Scientist: The target is a DUF6465 family protein from Bacillota, possibly a single domain of it: MLKTKYVVQYQGNEVDMEALVKQAKIYWKQGGHKLSELKTLDIYVKPEESAAYYSINDEEQKGRISY

The starting nanobody, numbered sequentially rather than by an antibody scheme, is: EVQLVESGGGLVQPGGSLRLSCAASGFTLSKRYMSWVRQAPGKGLEWIGRIYPTGMIFYNPSLESLVTISRDNSKNTLYLQMNSLRAEDTATYYCAREELEDDEVILEFKMDVWGQGTTVTVSS

The predicted pose of the binder on its target:
Amino acid sequence: MLKTKYVVQYQGNEVDMEALVKQAKIYWKQGGHKLSELKTLDIYVKPEESAAYYSINDEEQKGRISY
Amino acid sequence: EVQLVESGGGLVQPGGSLRLSCAASGFTLSKRYMSWVRQAPGKGLEWIGRIYPTGMIFYNPSLESLVTISRDNSKNTLYLQMNSLRAEDTATYYCAREELEDDEVILEFKMDVWGQGTTVTVSS
């Protein structure tokens, strides 16, 4: 099975996209939702802010992940 | 025996800065998920942030401008740097070790080891 790793590198720092996906899913559950209800997840990384923004299910829940 | 011991709390003036330490023993801190959590008097627990074994750090968005988490693996110690402190930041600050359950059904962090806490008071 192919294993993939996606990272963002910025000014000598590294952001692991898998960790961002996991964190967004955790926020989804904290919003009172089940993982089975997650249909789409969009993540927008802004390394200059040390943050990423996410949108789940076409903005049913959206937020900012500070890293 | 597994232990977490926080230190560095105390009285600080508004606008001041403070660095808290969390010394871990009985396990390798860099191989675990670790968090800082605080509890203001009469309030519930508020999660501050988490560091992954890989070194990736996530913060509570409401606190991100005030805090920085770091660790020194050679000292097996976790740190919380706090800046521009306000009276509402008065709280007992805890470090905690977390266990991740991550499978098809469950995605959950659970805090399995807690320190005793260190108290920060922000007052004139």

Where does it sit?

Colleague: All structures and binding effects here are computational predictions, with no experimental measurement behind them. The binder's CDR2 lies where a target helix meets neighbouring strands. Binder F58 rests among target A19, L20, Q23, I65 and Y67, while binder Y59 pairs backbone to backbone with target S66. CDR3 covers target K22, K25, I26 and K29, and the binder's framework E64 forms a salt bridge with target R64.

Scientist: Take the best design at each step as the reference. What does the binder mutation M56L do?

Colleague: It is predicted to improve binding greatly and becomes the reference. Methionine touches target V15, L20 and Y67; leucine keeps only V15, while binder P61 gains contact with target R64. The shorter, less flexible side chain may let the loop settle better.

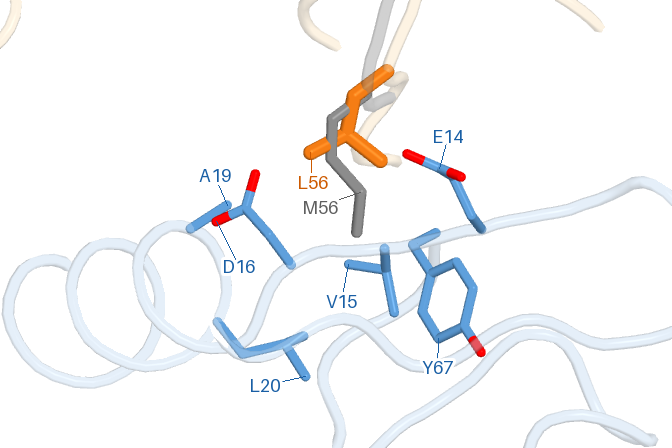
M56L near target V15, L20 and Y67, with the old side chain gray, the new one orange and target residues blue. Here and below, any dashes link polar atoms that lie close in one sampled model; the text goes by what most predictions agree on, which may be fewer bonds.

Scientist: And L56Y?

Colleague: It scores far below the reference, so leucine stays. Tyrosine reaches target E14, V15 and D16 and hydrogen-bonds to E14, but binder R50 and P61 lose target Q23 and R64, respectively. The ring may gain its contacts by displacing the binder.

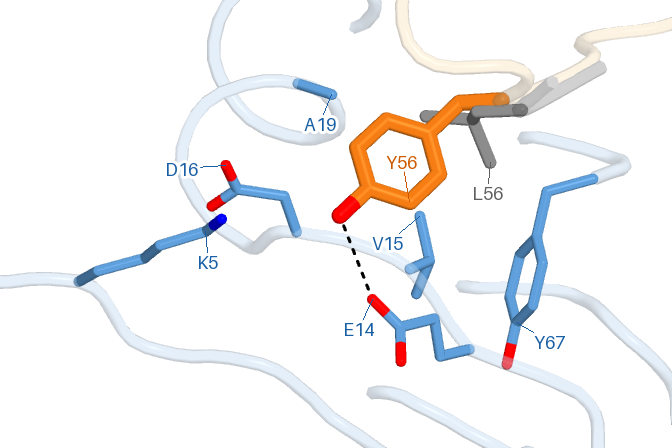
L56Y beside target E14, V15 and D16.

Scientist: What about R50H/I106W?

Colleague: The pair is predicted to be severely damaging, and the binder cannot be placed reliably. Histidine may be too short to replace arginine's hydrogen bond to target Q23. Binder I106 has no stable contact to lose, but tryptophan's bulk could also interfere.

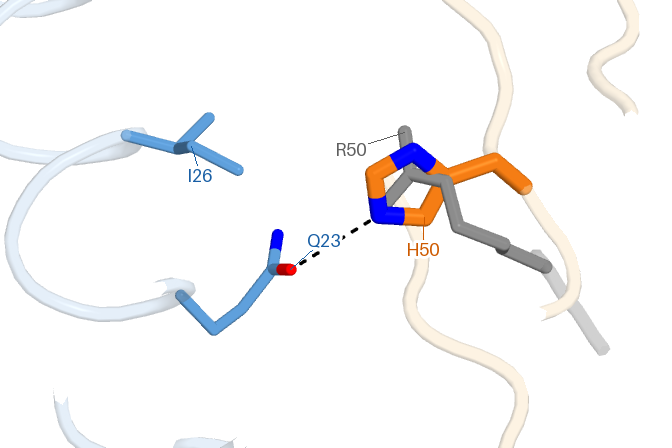
R50H with target Q23 and I26.

Scientist: How does F58Q/F109M fare?

Colleague: It is far inferior by the score, with no dependable binding geometry. Two rings go at once, one from the patch around target L20 and I65, the other from target I26. Lost hydrophobic packing is plausible, though neither mutation is isolated.

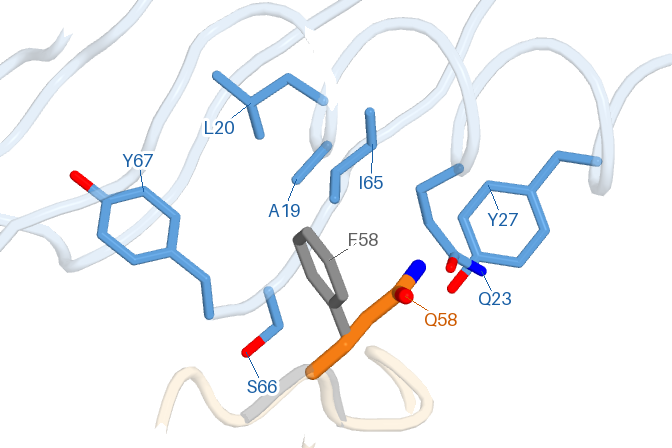
F58Q overlaid on the reference pose, among target L20, Q23, I65 and Y67.

Scientist: And Y52V/V105A?

Colleague: A much weaker binder is expected, and its placement is uncertain. Binder Y52 lies against target A19, while binder V105 only grazes target L35. Both side chains shrink, so either may fall short of its partner.

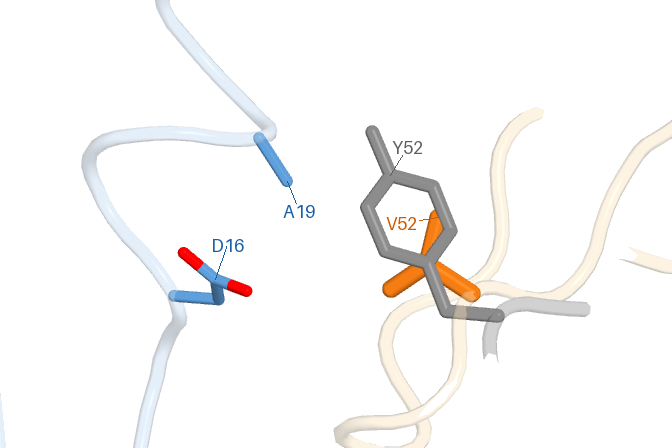
Y52V near target D16 and A19.

Scientist: What happens with Y52W/L107V?

Colleague: This step is predicted to be advantageous, and both mutations enter the reference. Tryptophan keeps target A19. Valine retains target K25 and I26 but gives up K22 and a backbone hydrogen bond to K29, which now forms a salt bridge with binder E108. The broader ring or the new charge pair may help; their shares are unknown.

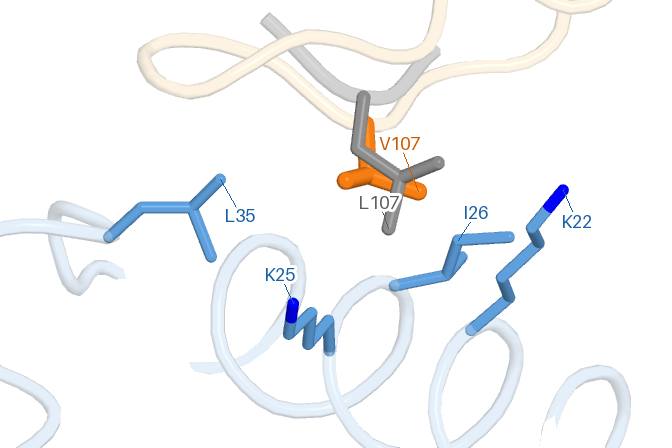
L107V facing target K22, K25, I26 and L35.

Scientist: How about L56P/F58W?

Colleague: It is predicted to impair binding heavily, leaving no trustworthy arrangement. Proline may distort the loop beside target V15, and tryptophan may crowd the space phenylalanine fills between target helix and strand.

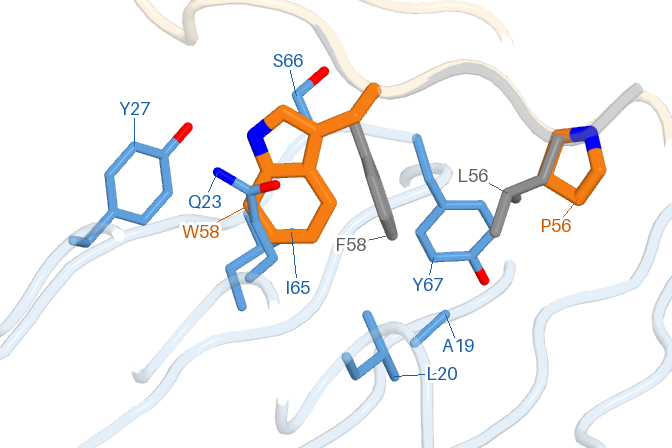
L56P/F58W overlaid on the reference pose, near target L20, Q23 and Y67.

Scientist: And Y59H/L100W?

Colleague: That scores below the reference. Histidine preserves the backbone bond to target S66. Tryptophan covers target K22 and I26, where leucine only brushes K22, but binder V107 loses I26 while gaining a backbone bond to target K29. The two CDR3 residues may compete for one surface, though histidine could also cost something.

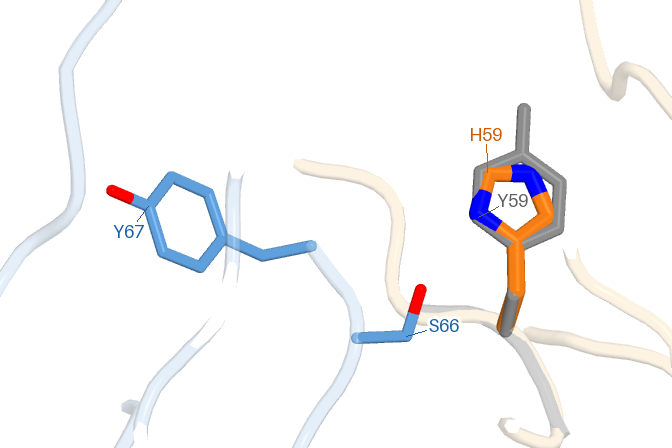
Y59H alongside target S66 and Y67.

Scientist: What does L100K do alone?

Colleague: It is predicted to be very damaging, with no clear docking position. Leucine hardly meets target K22, so lost packing explains little. A positive charge beside that lysine may be repelled.

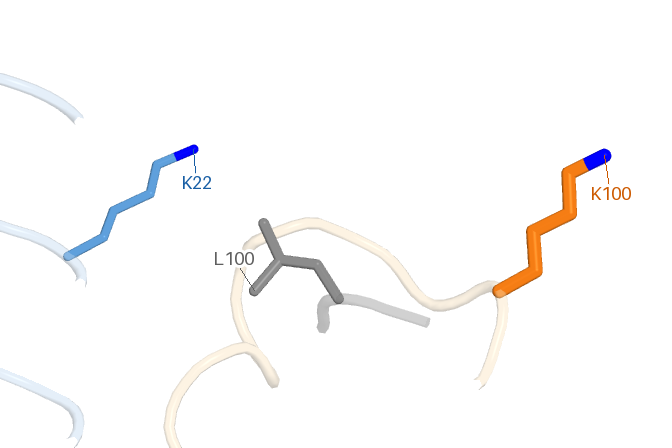
L100K overlaid on the reference pose, beside target K22.

Scientist: What about R50K/L56I?

Colleague: It falls far below the reference in score, and the complex is poorly defined. Lysine may not reproduce arginine's hydrogen bond to target Q23, and isoleucine, branching nearer the backbone, may fit target V15 badly. Even conservative substitutions alter shape.

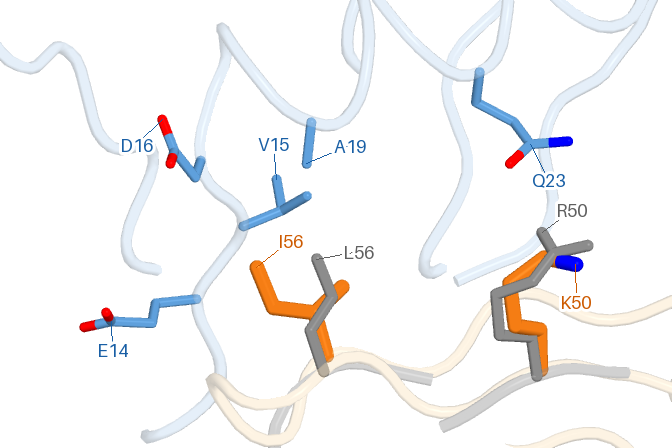
R50K/L56I with target V15, A19 and Q23.

Scientist: And F58L?

Colleague: It is expected to be a weaker binder. Leucine holds target Q23 and Y67 but loses A19, L20 and I65. This single mutation suggests that hydrophobicity is not enough, and that the ring's reach matters.

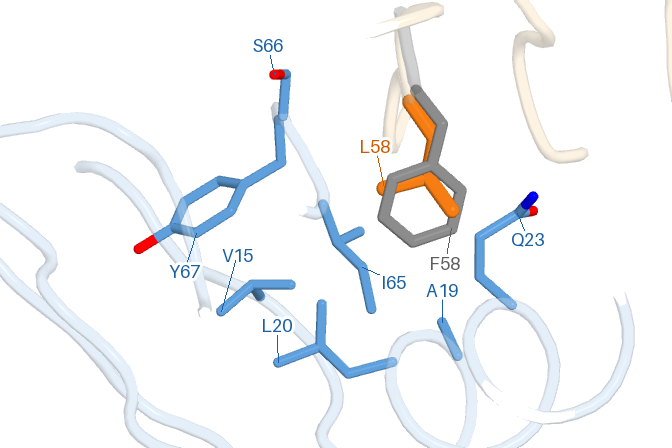
F58L among target A19, L20, Q23, I65 and Y67.

Scientist: How does F58Y/L100F compare?

Colleague: By the score it is greatly inferior, and no reliable pose emerges. Tyrosine may push a hydroxyl into the largely nonpolar patch around target L20 and I65, but the added ring near target K22 could contribute too.

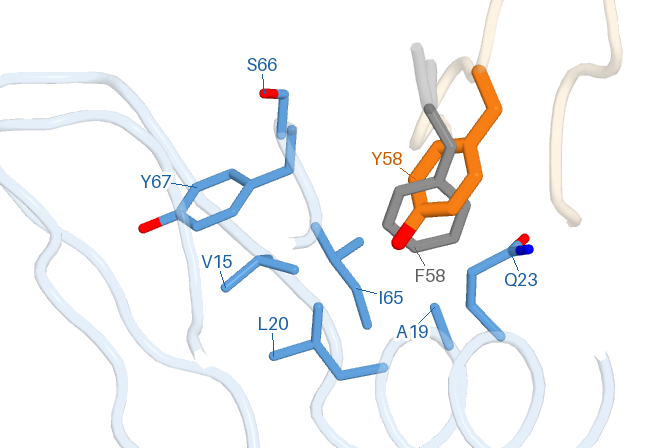
F58Y surrounded by target L20, Q23, I65 and Y67.

Scientist: What of I57V?

Colleague: It is predicted to be tolerated, scoring about level, and the reference keeps isoleucine. Either side chain only skims target S66 and Y67, so one methyl group probably matters little.

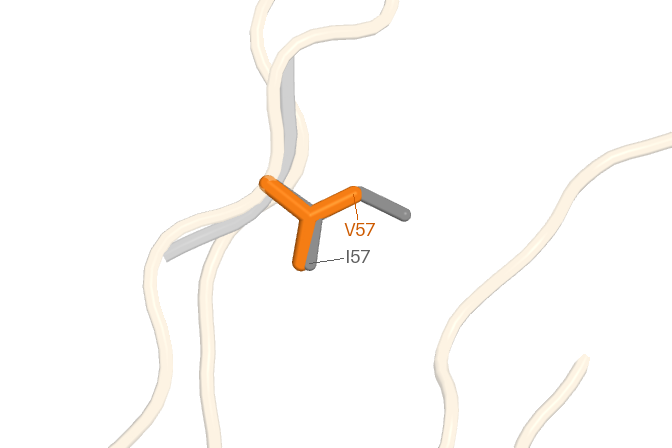
I57V, with no target residue close enough to draw.

Scientist: And I57N/Y59S?

Colleague: This step is predicted to impair binding sharply, and the binder's position is unresolved. Serine could in principle keep tyrosine's backbone bond to target S66, and binder I57 has little contact to lose. Perhaps the smaller polar side chains stop supporting this stretch of CDR2.

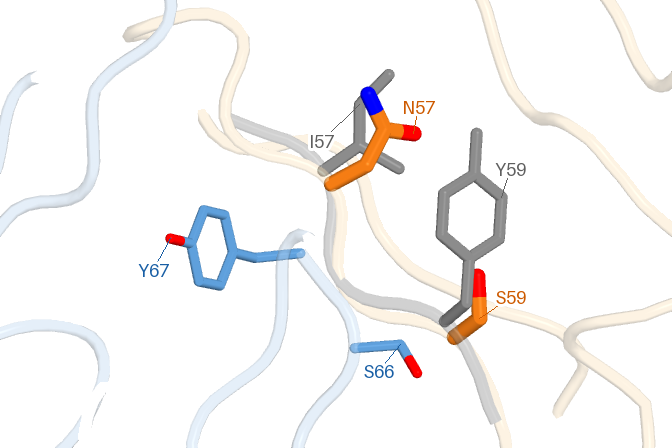
I57N/Y59S next to target S66 and Y67.

Scientist: What does L100D/D102E give?

Colleague: It scores far below the reference, without a credible placement. Extra negative charge near target K22 might seem helpful, but binder D102 already forms a salt bridge there. Lengthening it could spoil the geometry, or the aspartate replacing leucine could unsettle an already acidic loop.

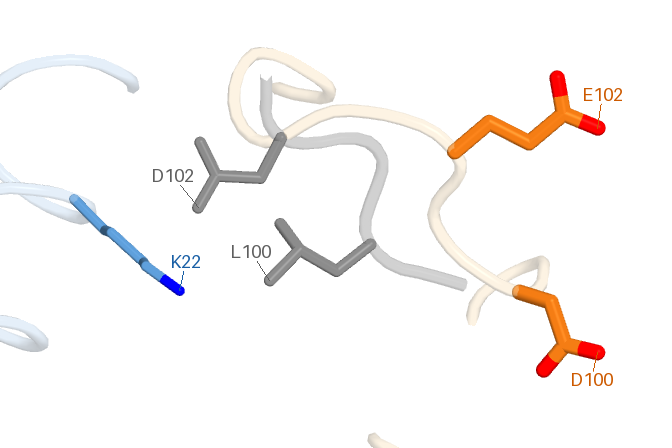
L100D/D102E overlaid on the reference pose, near target K22.

Scientist: And E104L/V107E?

Colleague: The variant is expected to be a far weaker binder, with its orientation in doubt. Binder E104 scarcely reaches target L35, whereas binder V107 sits against target K25 and I26. Glutamate may suit that packing poorly despite the nearby lysines, although E104L cannot be cleared of blame.

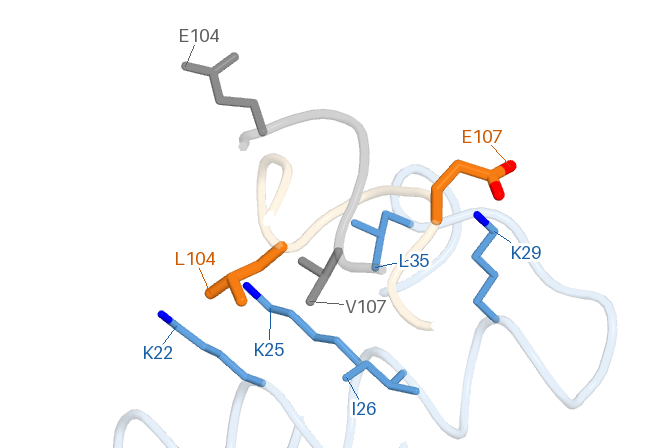
E104L/V107E overlaid on the reference pose, by target K25, I26 and L35.

Scientist: How about F58Y/L100Q?

Colleague: It is predicted to be highly damaging and yields no settled complex. Tyrosine at binder position 58 now fares badly with two different partners, which points toward its hydroxyl. Still, both variants also replace the leucine near target K22.

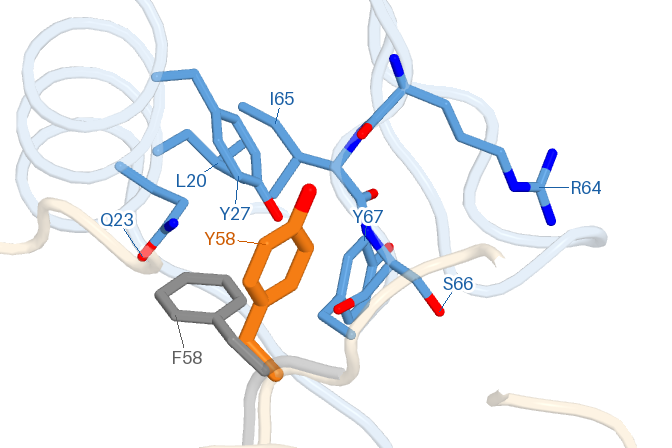
F58Y overlaid on the reference pose, with target L20, Q23, I65 and Y67.

Scientist: What happens with W52L?

Colleague: It scores far below the reference. Leucine nearly loses tryptophan's contact with target A19, and new packing between binder L56 and target Y67 does not compensate. A broad aromatic face seems better at covering that small alanine.

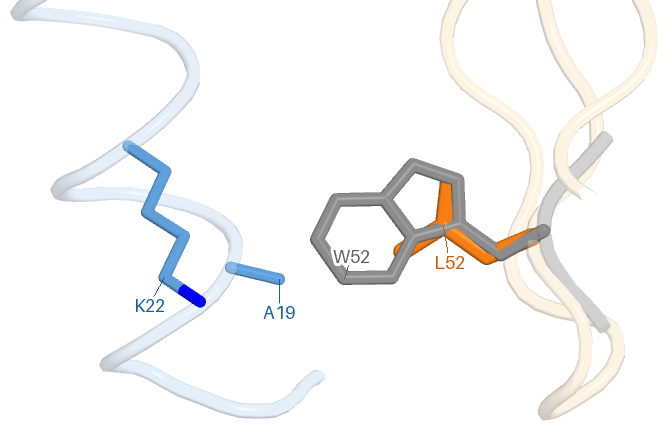
W52L close to target A19 and K22.

Scientist: And I106T/V107I?

Colleague: The pair is predicted to improve binding and becomes the reference. Threonine turns a glancing contact with target K29 into a hydrogen bond, while binder E108 loses its salt bridge there. Isoleucine keeps target K25 and I26 and adds K22 and L35. Either gain could explain the result.

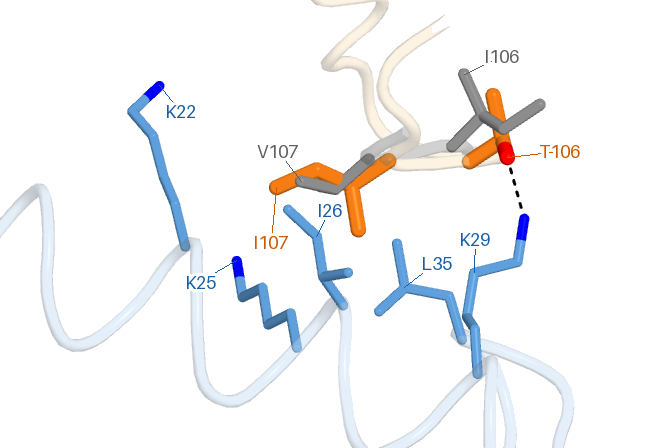
I106T/V107I against target K22, K25, I26, K29 and L35.

Scientist: Which design is best overall?

Colleague: The one carrying Y52W/M56L/I106T/L107I, which scores far above the start and has a confidently predicted interface: EVQLVESGGGLVQPGGSLRLSCAASGFTLSKRYMSWVRQAPGKGLEWIGRIWPTGLIFYNPSLESLVTISRDNSKNTLYLQMNSLRAEDTATYYCAREELEDDEVTIEFKMDVWGQGTTVTVSS

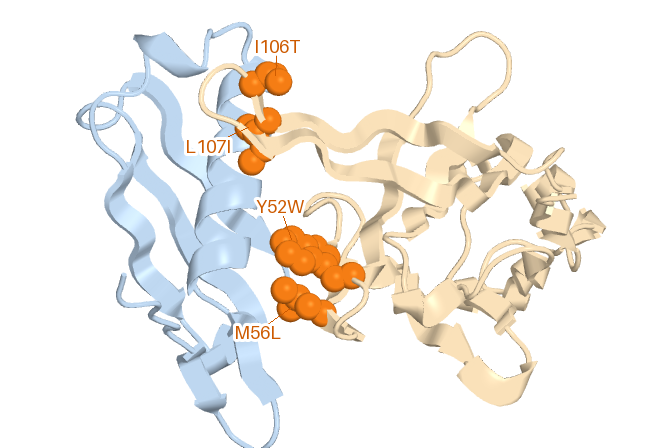
The whole final complex, with the target pale blue, the binder pale orange and side chains differing from the start as orange spheres.

Scientist: So what does this target want from a binder?

Colleague: The predictions favor closely fitted hydrophobic side chains edged by polar contacts. In the binder's CDR2, that means phenylalanine at 58 between target helix and strand, an aromatic ring at 52 over target A19, and leucine at 56 against target V15. In CDR3, they favor threonine at 106 bonding to target K29, together with isoleucine at 107 along the target helix.

The best design also keeps binder F109 on target I26, binder Y59's backbone bond to target S66, and salt bridges from binder D102 and E64 to target K22 and R64, respectively. Binder position 57 accepts valine.

Single mutations argue against leucine at 52 or 58, tyrosine at 56 and lysine at 100. Paired ones suggest, less firmly, leaving binder R50 and L100 alone, avoiding larger or more polar residues at 58, and keeping negative charge off 107. Added contacts are not favored when they displace existing ones without a better overall fit.